The target is a nuclear transport factor 2 family protein from the Mycobacterium avium complex. Its site combines a helical stretch with neighbouring loops and strands, and the binder is a nanobody.

Target sequence: MNRDLVLSALKRHRELFNAGDRDRWLANLADEPVLEEPVGSAVRRGWEHFAQIFDVVHLTPGLRLPEPDIVVVSGREAAISFKAPAGTDRLTDVVEIFTVGDDGRIAGVRTFIDPEALPT

Starting nanobody: QVQLQESGGGLVQAGGSLRLSCAASGSLDRFNILGWYRQAPGKEREQVAGINRGGDTAYADSVKGRFTISRDNDTVYLQMNSLKPEDTAVYYCAAVEYLKGNIFEYDLYWGQGTQVTVSS

Modelled complex:
Amino acid sequence: MNRDLVLSALKRHRELFNAGDRDRWLANLADEPVLEEPVGSAVRRGWEHFAQIFDVVHLTPGLRLPEPDIVVVSGREAAISFKAPAGTDRLTDVVEIFTVGDDGRIAGVRTFIDPEALPT
Amino acid sequence: QVQLQESGGGLVQAGGSLRLSCAASGSLDRFNILGWYRQAPGKEREQVAGINRGGDTAYADSVKGRFTISRDNDTVYLQMNSLKPEDTAVYYCAAVEYLKGNIFEYDLYWGQGTQVTVSS
């Protein structure tokens, strides 16, 4: 039950994002979703912060959410890993922790990025 | 402070062309991504085109083959050919500046918008 709920939420999140379906992607978020990206920075509350990420990424040529390399589900949370651009021509590892609400909507995202792997 | 100002909007007949320009109060060199959005009455703002420092471009499917984004050091352009009534919208220039050189921390700047109206 929880595993399928969480896996479905992650799949919808990635697929709607990559399809550019802004309205349905935002509708897959809880009413007051929480964003910490990267972990250690200010915690932001509200869908508008997610909308900004959607808009920035879709301006970026060639940038899409890849299929995760690792997915681990525990209760209503999941840890995923994937590689993301770090500068113009290399990738770095990213880990995200998703929290999924009872209704299957994304309630929170915390994104771990090693600051030593990023350009200075 | 960053101020983006669009120009080149107006009224044009279907099948016609317009070229939009967007200038910043300073150099565009500080921005990692430049692009255009549009918003038609009663609709959500949607991506039109983006360009990165390397000259890579991305386009919405609805405009691919008809619109071309380009830039020089001072100005980003949107050449709009074969215009259709459904292209009628306010067009916004957008600029993304990465903080600390990474894609996870950024500022997003918007222009004031310029009206494009395509008559049948």

Residues are numbered sequentially along each chain, not by an antibody scheme. All structures here are computer models, and all binding effects are predicted from them rather than measured.

At the start, the binder's CDR1 and CDR2 loops rest against target Leu59, Thr60 and Pro61. Its CDR3 loop stretches from target Gln52 and Val56 to Pro85, Val94 and Ile113. Each step makes substitutions in the binder, working from the running best.

Consider leucine 108 to tyrosine: does it raise, lower or preserve predicted binding? It preserves it. In CDR3, Leu108 lies against target Gln52 and Val56. Tyrosine keeps both contacts and adds a hydrogen bond to Gln52, which may gain little over bonding to water. Leucine stays.

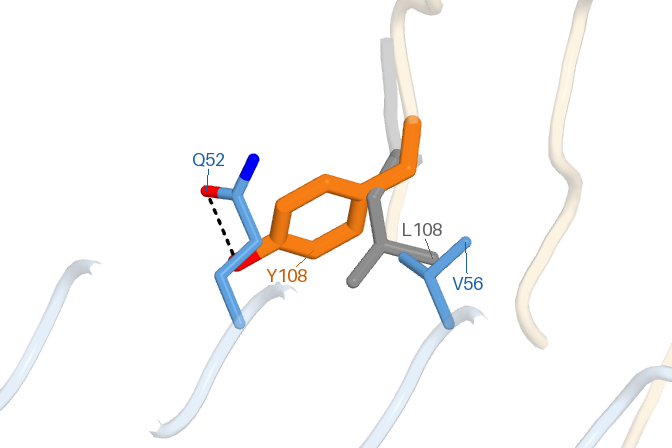
Leucine 108 to tyrosine, with the old side chain gray, the new one orange, and target Gln52 and Val56 blue. Each close-up shows one of several predicted models, with close polar atoms joined by dashes; the discussion ignores those that don't recur across predictions.

Does asparagine 52 to phenylalanine strengthen binding? No, predicted binding gets much weaker. The binder's Asn52, in CDR2, touches target Pro61, and the variant cannot be placed reliably on the target. A large ring may not fit beside this loop, and the substitution is dropped.

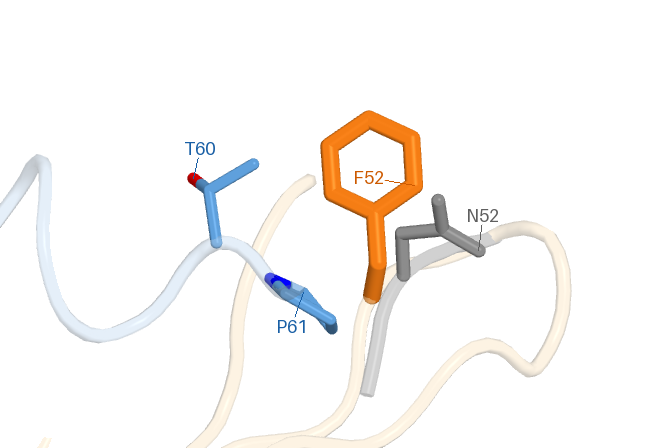
Asparagine 52 to phenylalanine, beside target Thr60 and Pro61.

So if I introduce isoleucine 33 to methionine and glutamate 105 to tryptophan, does binding go down? Yes, it is predicted to drop sharply. Ile33 in CDR1 meets target Leu59 and Thr60, while Glu105 in CDR3 meets target Pro38. With no dependable model of the new complex, neither substitution can be singled out, and both are discarded.

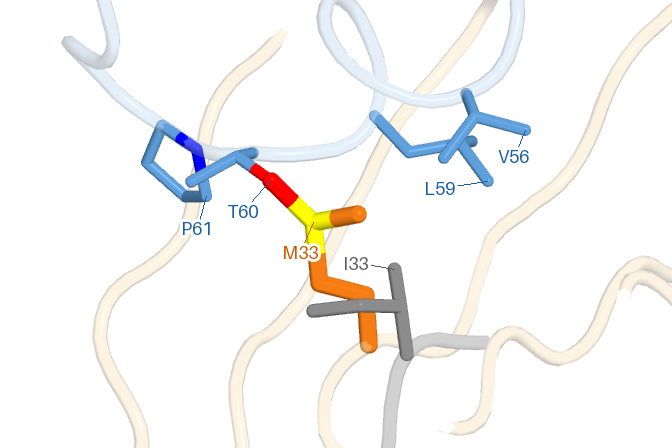
Isoleucine 33 to methionine, with target Val56, Leu59, Thr60 and Pro61.

Is aspartate 56 to leucine favourable or unfavourable for binding? Unfavourable, by prediction, so it is left behind. Asp56 in CDR2 leans on target Pro61. Leucine might seem a natural partner for proline, but the variant's placement is uncertain, and this position may prefer a polar side chain.

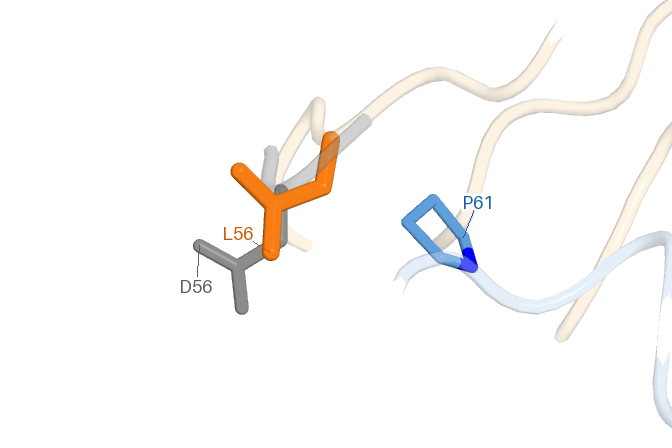
Aspartate 56 to leucine, next to target Pro61.

How do asparagine 52 to valine and lysine 100 to tryptophan look for binding? Poor: modelled binding deteriorates greatly, and neither is kept. Beforehand, binder Asn52 contacts target Pro61, and Lys100 in CDR3 grazes target Pro119. Both replacements are more hydrophobic, but there is no trustworthy structure to show what they do.

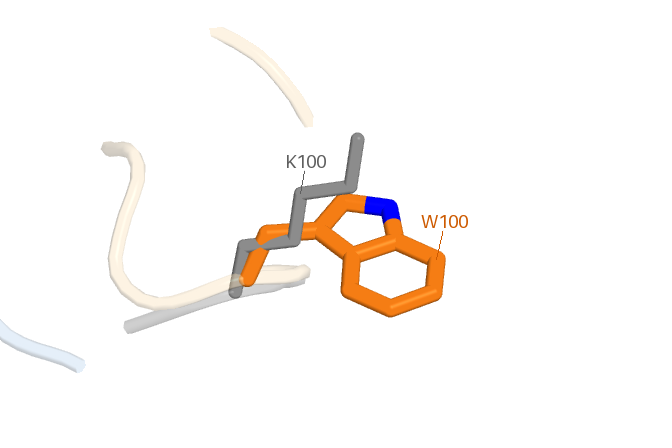
Lysine 100 to tryptophan, overlaid on the earlier design's pose, with no target residue near enough to draw.

Could you say whether phenylalanine 104 to tryptophan is a favourable change? Yes, it is predicted to be favourable. Phe104 in CDR3 sits against target Glu37, Val94 and Ile113. Tryptophan keeps these, reaches target Ala84 and Thr111, and hydrogen bonds to the backbone of target Pro85. Its larger ring probably fills the space better while supplying an NH donor that phenylalanine lacks. Binder Ile103 also gains target Ala86, and this design becomes the running best.

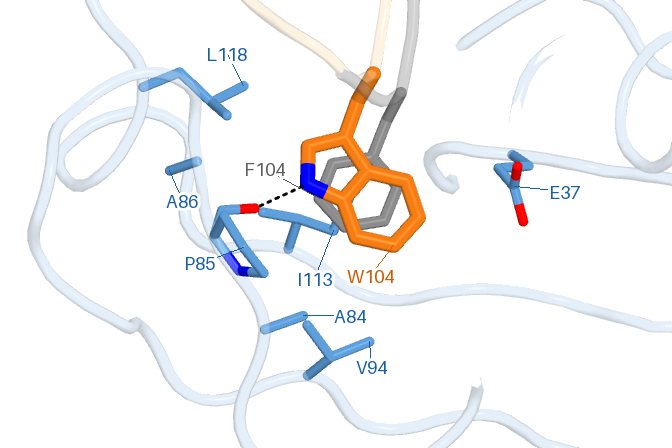
Phenylalanine 104 to tryptophan, among target Glu37, Ala84, Pro85, Val94 and Ile113.

Consider asparagine 52 to aspartate, aspartate 56 to asparagine and isoleucine 103 to proline: do they raise, lower or preserve predicted binding? They raise it, and all are carried forward. The CDR2 pair moves a negative charge while both residues stay on target Pro61. In CDR3, position 103 shifts from target Pro85 and Ala86 to Ala86 and Gly87. Proline may steady the loop, though its share of the gain is unknown.

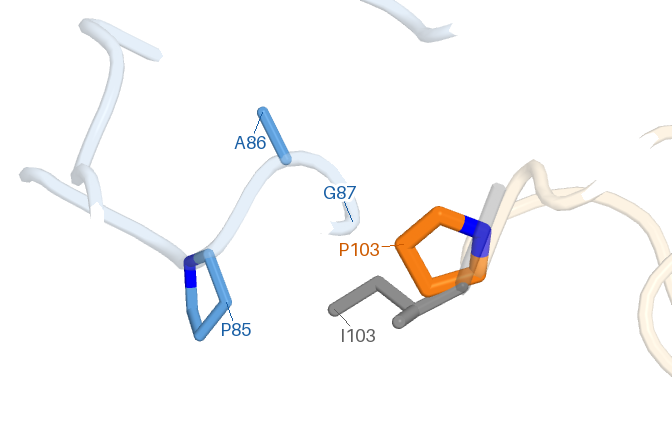
Isoleucine 103 to proline, along target Pro85, Ala86 and Gly87.

Do asparagine 56 to tyrosine, asparagine 102 to glycine and leucine 108 to phenylalanine strengthen binding? No, computed binding gets far weaker, and the set is dropped. The original residues touch target Pro61, Leu118, and the Gln52 and Val56 pair, respectively. The variant has no reliable arrangement on the target, so crowding by the rings or loosening of CDR3 by glycine remains a guess.

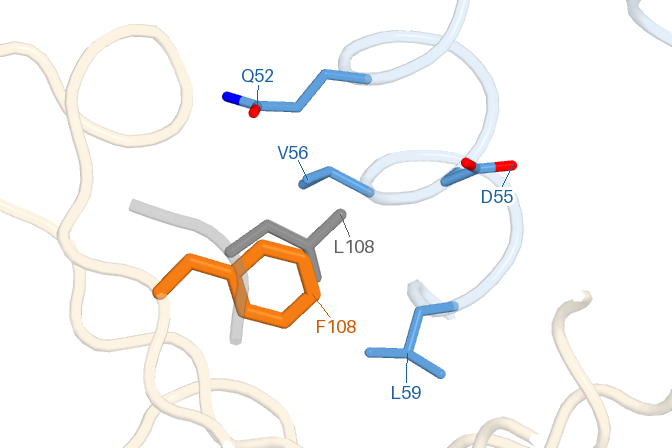
Leucine 108 to phenylalanine, facing target Gln52, Asp55, Val56 and Leu59.

If I introduce isoleucine 33 to leucine and glycine 101 to arginine, does binding go down? Yes, predicted binding drops. Leucine keeps isoleucine's contacts with target Leu59 and Thr60. In CDR3, Gly101 brushes target Gly87 and Pro119, whereas arginine finds no lasting partner. Framework Gln47 also loses target His58. These small changes do not identify a cause, and the running best stands.

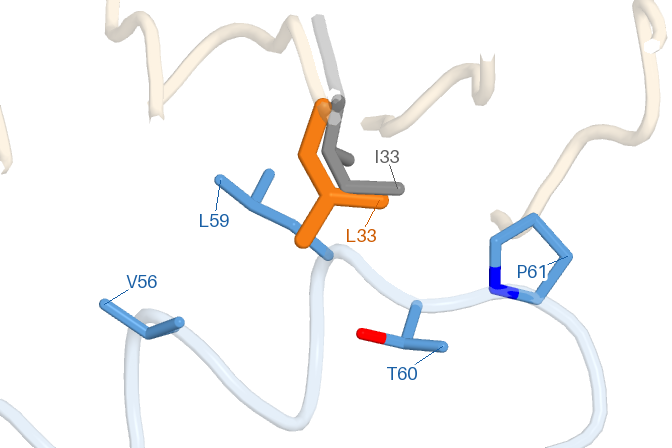
Isoleucine 33 to leucine, near target Val56, Leu59, Thr60 and Pro61.

Are lysine 100 to asparagine and tyrosine 106 to tryptophan favourable or unfavourable? Favourable in the prediction, and both join the running best. Tyr106 in CDR3 covers target Gln52 and Val56, and tryptophan extends that cover to His49 and Ile53. Binder position 100 goes from skimming target Pro119 and Thr120 to skimming only Pro119. Broader packing on the helix is a plausible explanation, although the substitutions are not tested apart.

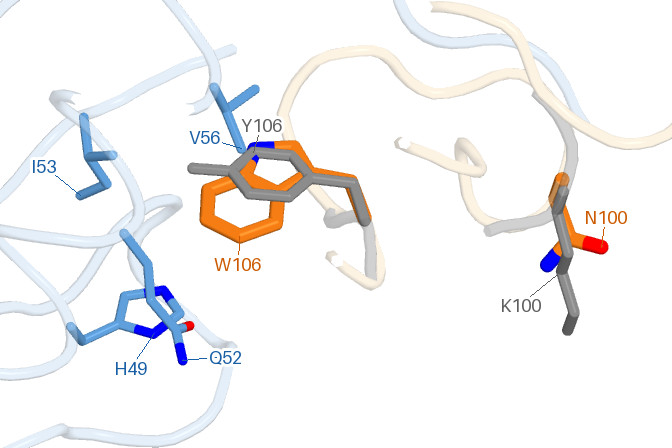
Tyrosine 106 to tryptophan and lysine 100 to asparagine, with target His49, Gln52, Ile53 and Val56.

How do aspartate 52 to asparagine and tryptophan 106 to phenylalanine look? Poor, with a large fall in predicted binding, so neither is adopted. Binder position 52 still touches target Pro61 but loses its charge. Phenylalanine holds target Gln52, Ile53 and Val56 but no longer reaches His49. The lost charge, the smaller ring or both could matter.

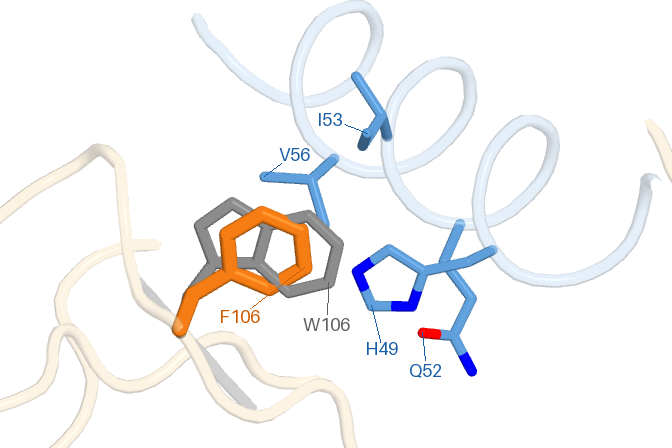
Tryptophan 106 to phenylalanine, against target His49, Gln52, Ile53 and Val56.

Could you tell me whether tryptophan 104 to valine with tryptophan 106 to isoleucine is favourable? No, it is predicted to be highly unfavourable. Binder Trp104 spans target Glu37, Ala84, Val94 and Ile113 and bonds to Pro85, while binder Trp106 covers the helix. The variant gives no credible pose. Smaller branched side chains presumably cannot replace those broad surfaces, and both tryptophans stay.

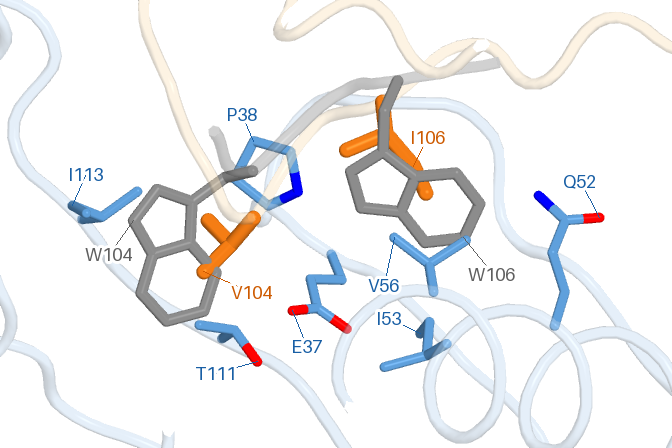
Tryptophan 104 to valine and tryptophan 106 to isoleucine, with target Glu37, Gln52, Val56 and Ile113.

Consider aspartate 52 to serine, threonine 57 to asparagine and alanine 58 to isoleucine: do they raise, lower or preserve predicted binding? They lower it greatly and are set aside. Within CDR2, serine still meets target Pro61, asparagine loses threonine's faint touch on it, and isoleucine adds target Leu59 to alanine's Pro61 contact. The contacts do not explain the fall, though binder Asp52 has again been removed.

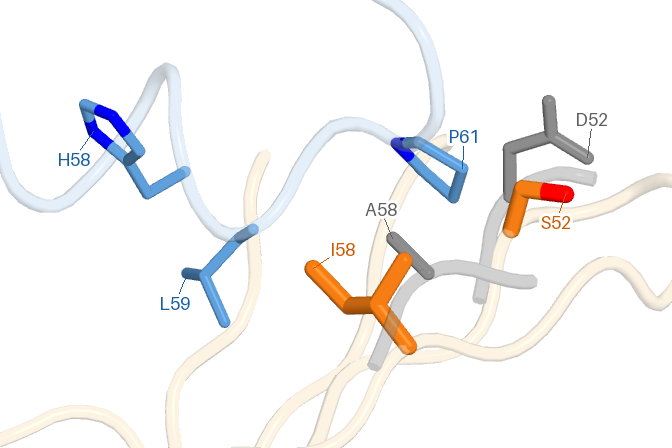
Alanine 58 to isoleucine and aspartate 52 to serine, by target His58, Leu59 and Pro61.

Does glycine 50 to methionine strengthen binding? No, modelled binding gets much weaker, so glycine remains. Gly50 in CDR2 scarcely reaches target Leu59 and Pro61, and methionine presses on both. However, binder Asp52 and Asn56 lose target Pro61, and binder Gln47 loses target His58. Binder Pro103 gains target Pro119, while framework Glu44 nears the like-charged target Asp21. The long side chain seems to prop its neighbours away from the surface.

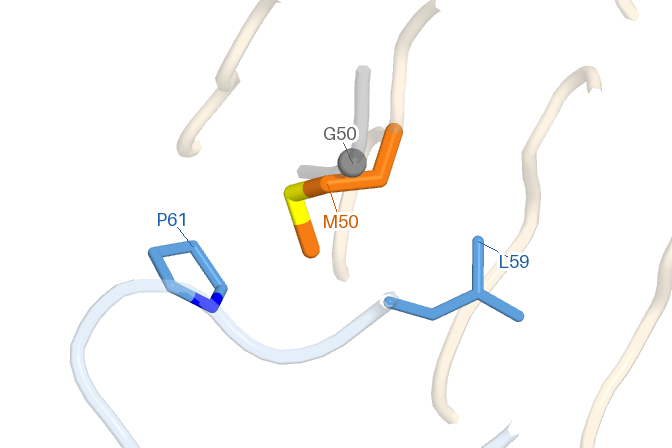
Glycine 50 to methionine, at target Leu59 and Pro61.

So if I introduce glycine 35 to phenylalanine, does binding go down? Yes, it drops steeply in the prediction. Gly35 in CDR1 only grazes target Leu59, while the ring contacts Asp55, Val56 and Leu59, and the binder shifts. Binder Ile33 trades target Thr60 for Val56, and framework Tyr37 loses target Leu59 and its hydrogen bond to the Asp55 backbone. New contacts from binder Glu44 and Tyr98 to target Trp47 and Thr60 apparently do not compensate, and the substitution is dropped.

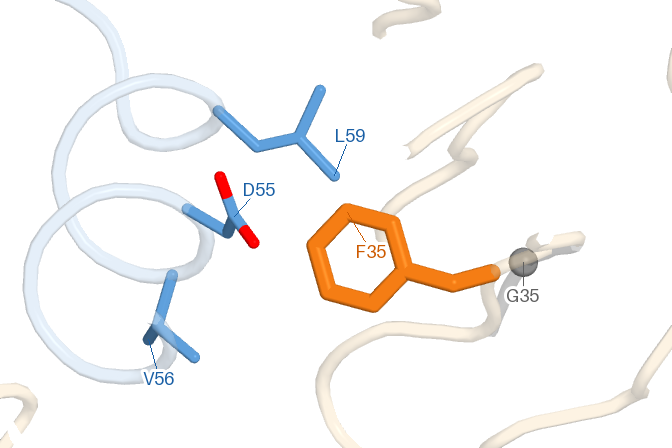
Glycine 35 to phenylalanine, with the old binder overlaid on the new pose beside target Asp55, Val56 and Leu59.

Are leucine 28 to isoleucine, alanine 58 to leucine and glycine 101 to aspartate favourable or unfavourable? Favourable for predicted binding, and all enter the running best. Binder Leu58 adds target Leu59 to alanine's Pro61 contact. Position 28 in CDR1 has no stable contact either way, and binder Asp101, like glycine, just brushes target Gly87 and Pro119. Binder Asn100 gains target Thr120, while binder Gln47 loses target His58. The added hydrophobic packing may help, but no substitution is isolated.

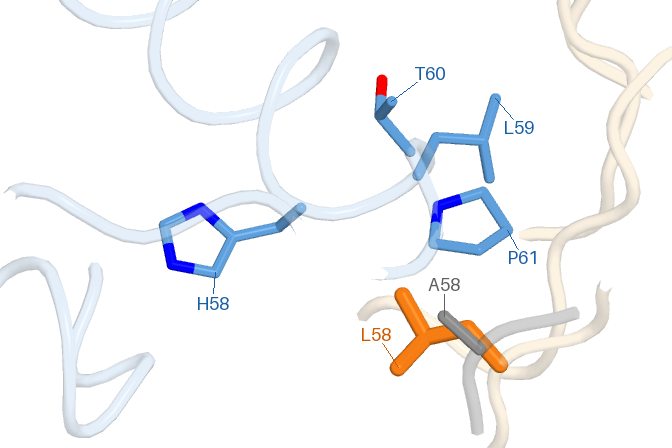
Alanine 58 to leucine, alongside target His58, Leu59, Thr60 and Pro61.

How do glycine 50 to valine and aspartate 107 to tyrosine look for binding? Poor: computed binding deteriorates badly, and the pair is rejected. Valine turns glycine's light touch on target Leu59 and Pro61 into packing on Leu59 alone. Binder Leu58 loses target Pro61, and binder Glu44 stops packing against target Asp23. Position 107 in CDR3 has no regular partner before or after. Crowding near target Leu59 is possible, but so is an indirect effect of the tyrosine.

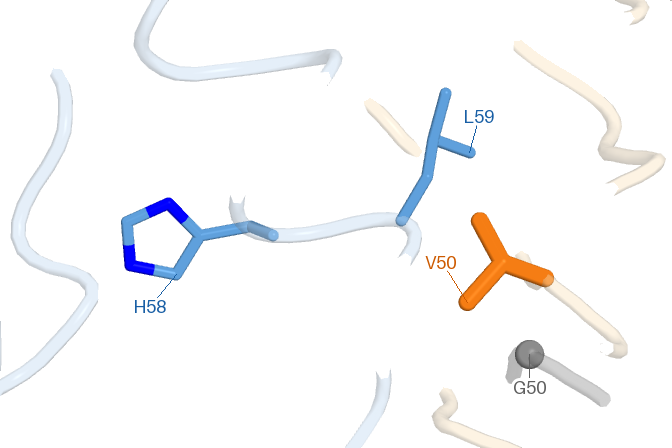
Glycine 50 to valine, near target His58 and Leu59.

Could you say whether isoleucine 33 to alanine with glycine 50 to valine is a favourable change? Yes, it is predicted to be favourable, and both are kept. Alanine holds target Leu59 but gives up Thr60, and valine packs against both Leu59 and Pro61, which glycine only grazes. Binder Ala94 and Val96 also reach target Leu59, and binder Gln47 hydrogen bonds to the target His58 backbone. In exchange, binder Tyr37 loses target Asp55, and binder Leu58 loses target Leu59. Trimming position 33 may make room for valine, although the previous step also differs at position 107.

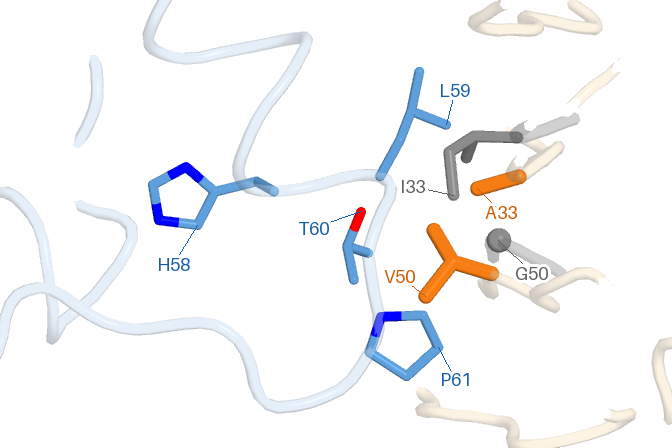
Isoleucine 33 to alanine and glycine 50 to valine, around target His58, Leu59, Thr60 and Pro61.

This last design is the overall best, with a confidently modelled interface and predicted binding far better than at the start.

Final nanobody: QVQLQESGGGLVQAGGSLRLSCAASGSIDRFNALGWYRQAPGKEREQVAVIDRGGNTLYADSVKGRFTISRDNDTVYLQMNSLKPEDTAVYYCAAVEYLNDNPWEWDLYWGQGTQVTVSS

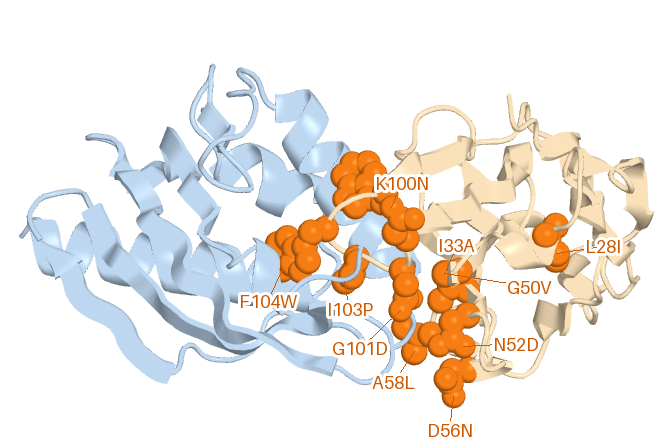
The final complex, with the target pale blue, the binder pale orange, and side chains that differ from the start as orange spheres.

What, then, does this target want from a binder? The predictions favour large aromatic side chains at two CDR3 positions. Trp104, the only gain traced to a single substitution, packs against the target's strands and bonds to its Pro85 backbone. Trp106 covers the target helix from His49 to Val56. Nearby, binder Asn100, Asp101, Asn102 and Pro103 line the edge of the site, with Asp101 hydrogen bonding to target Thr88 in the final model.

Around target Leu59 and Pro61, the predictions favour modest hydrophobic side chains that fit together: binder Ala33 with Val50, supported by Leu58, Ala94 and Val96. Small polar residues, Asp52 and Asn56, appear to suit the binder's rim beside target Pro61.

The predictions disfavour phenylalanine at binder position 35 or 52, methionine at 50 and leucine at 56, as well as the tested combinations that shrink the tryptophans or remove Asp52. They also caution against adding bulk for an extra contact when it costs neighbouring residues theirs.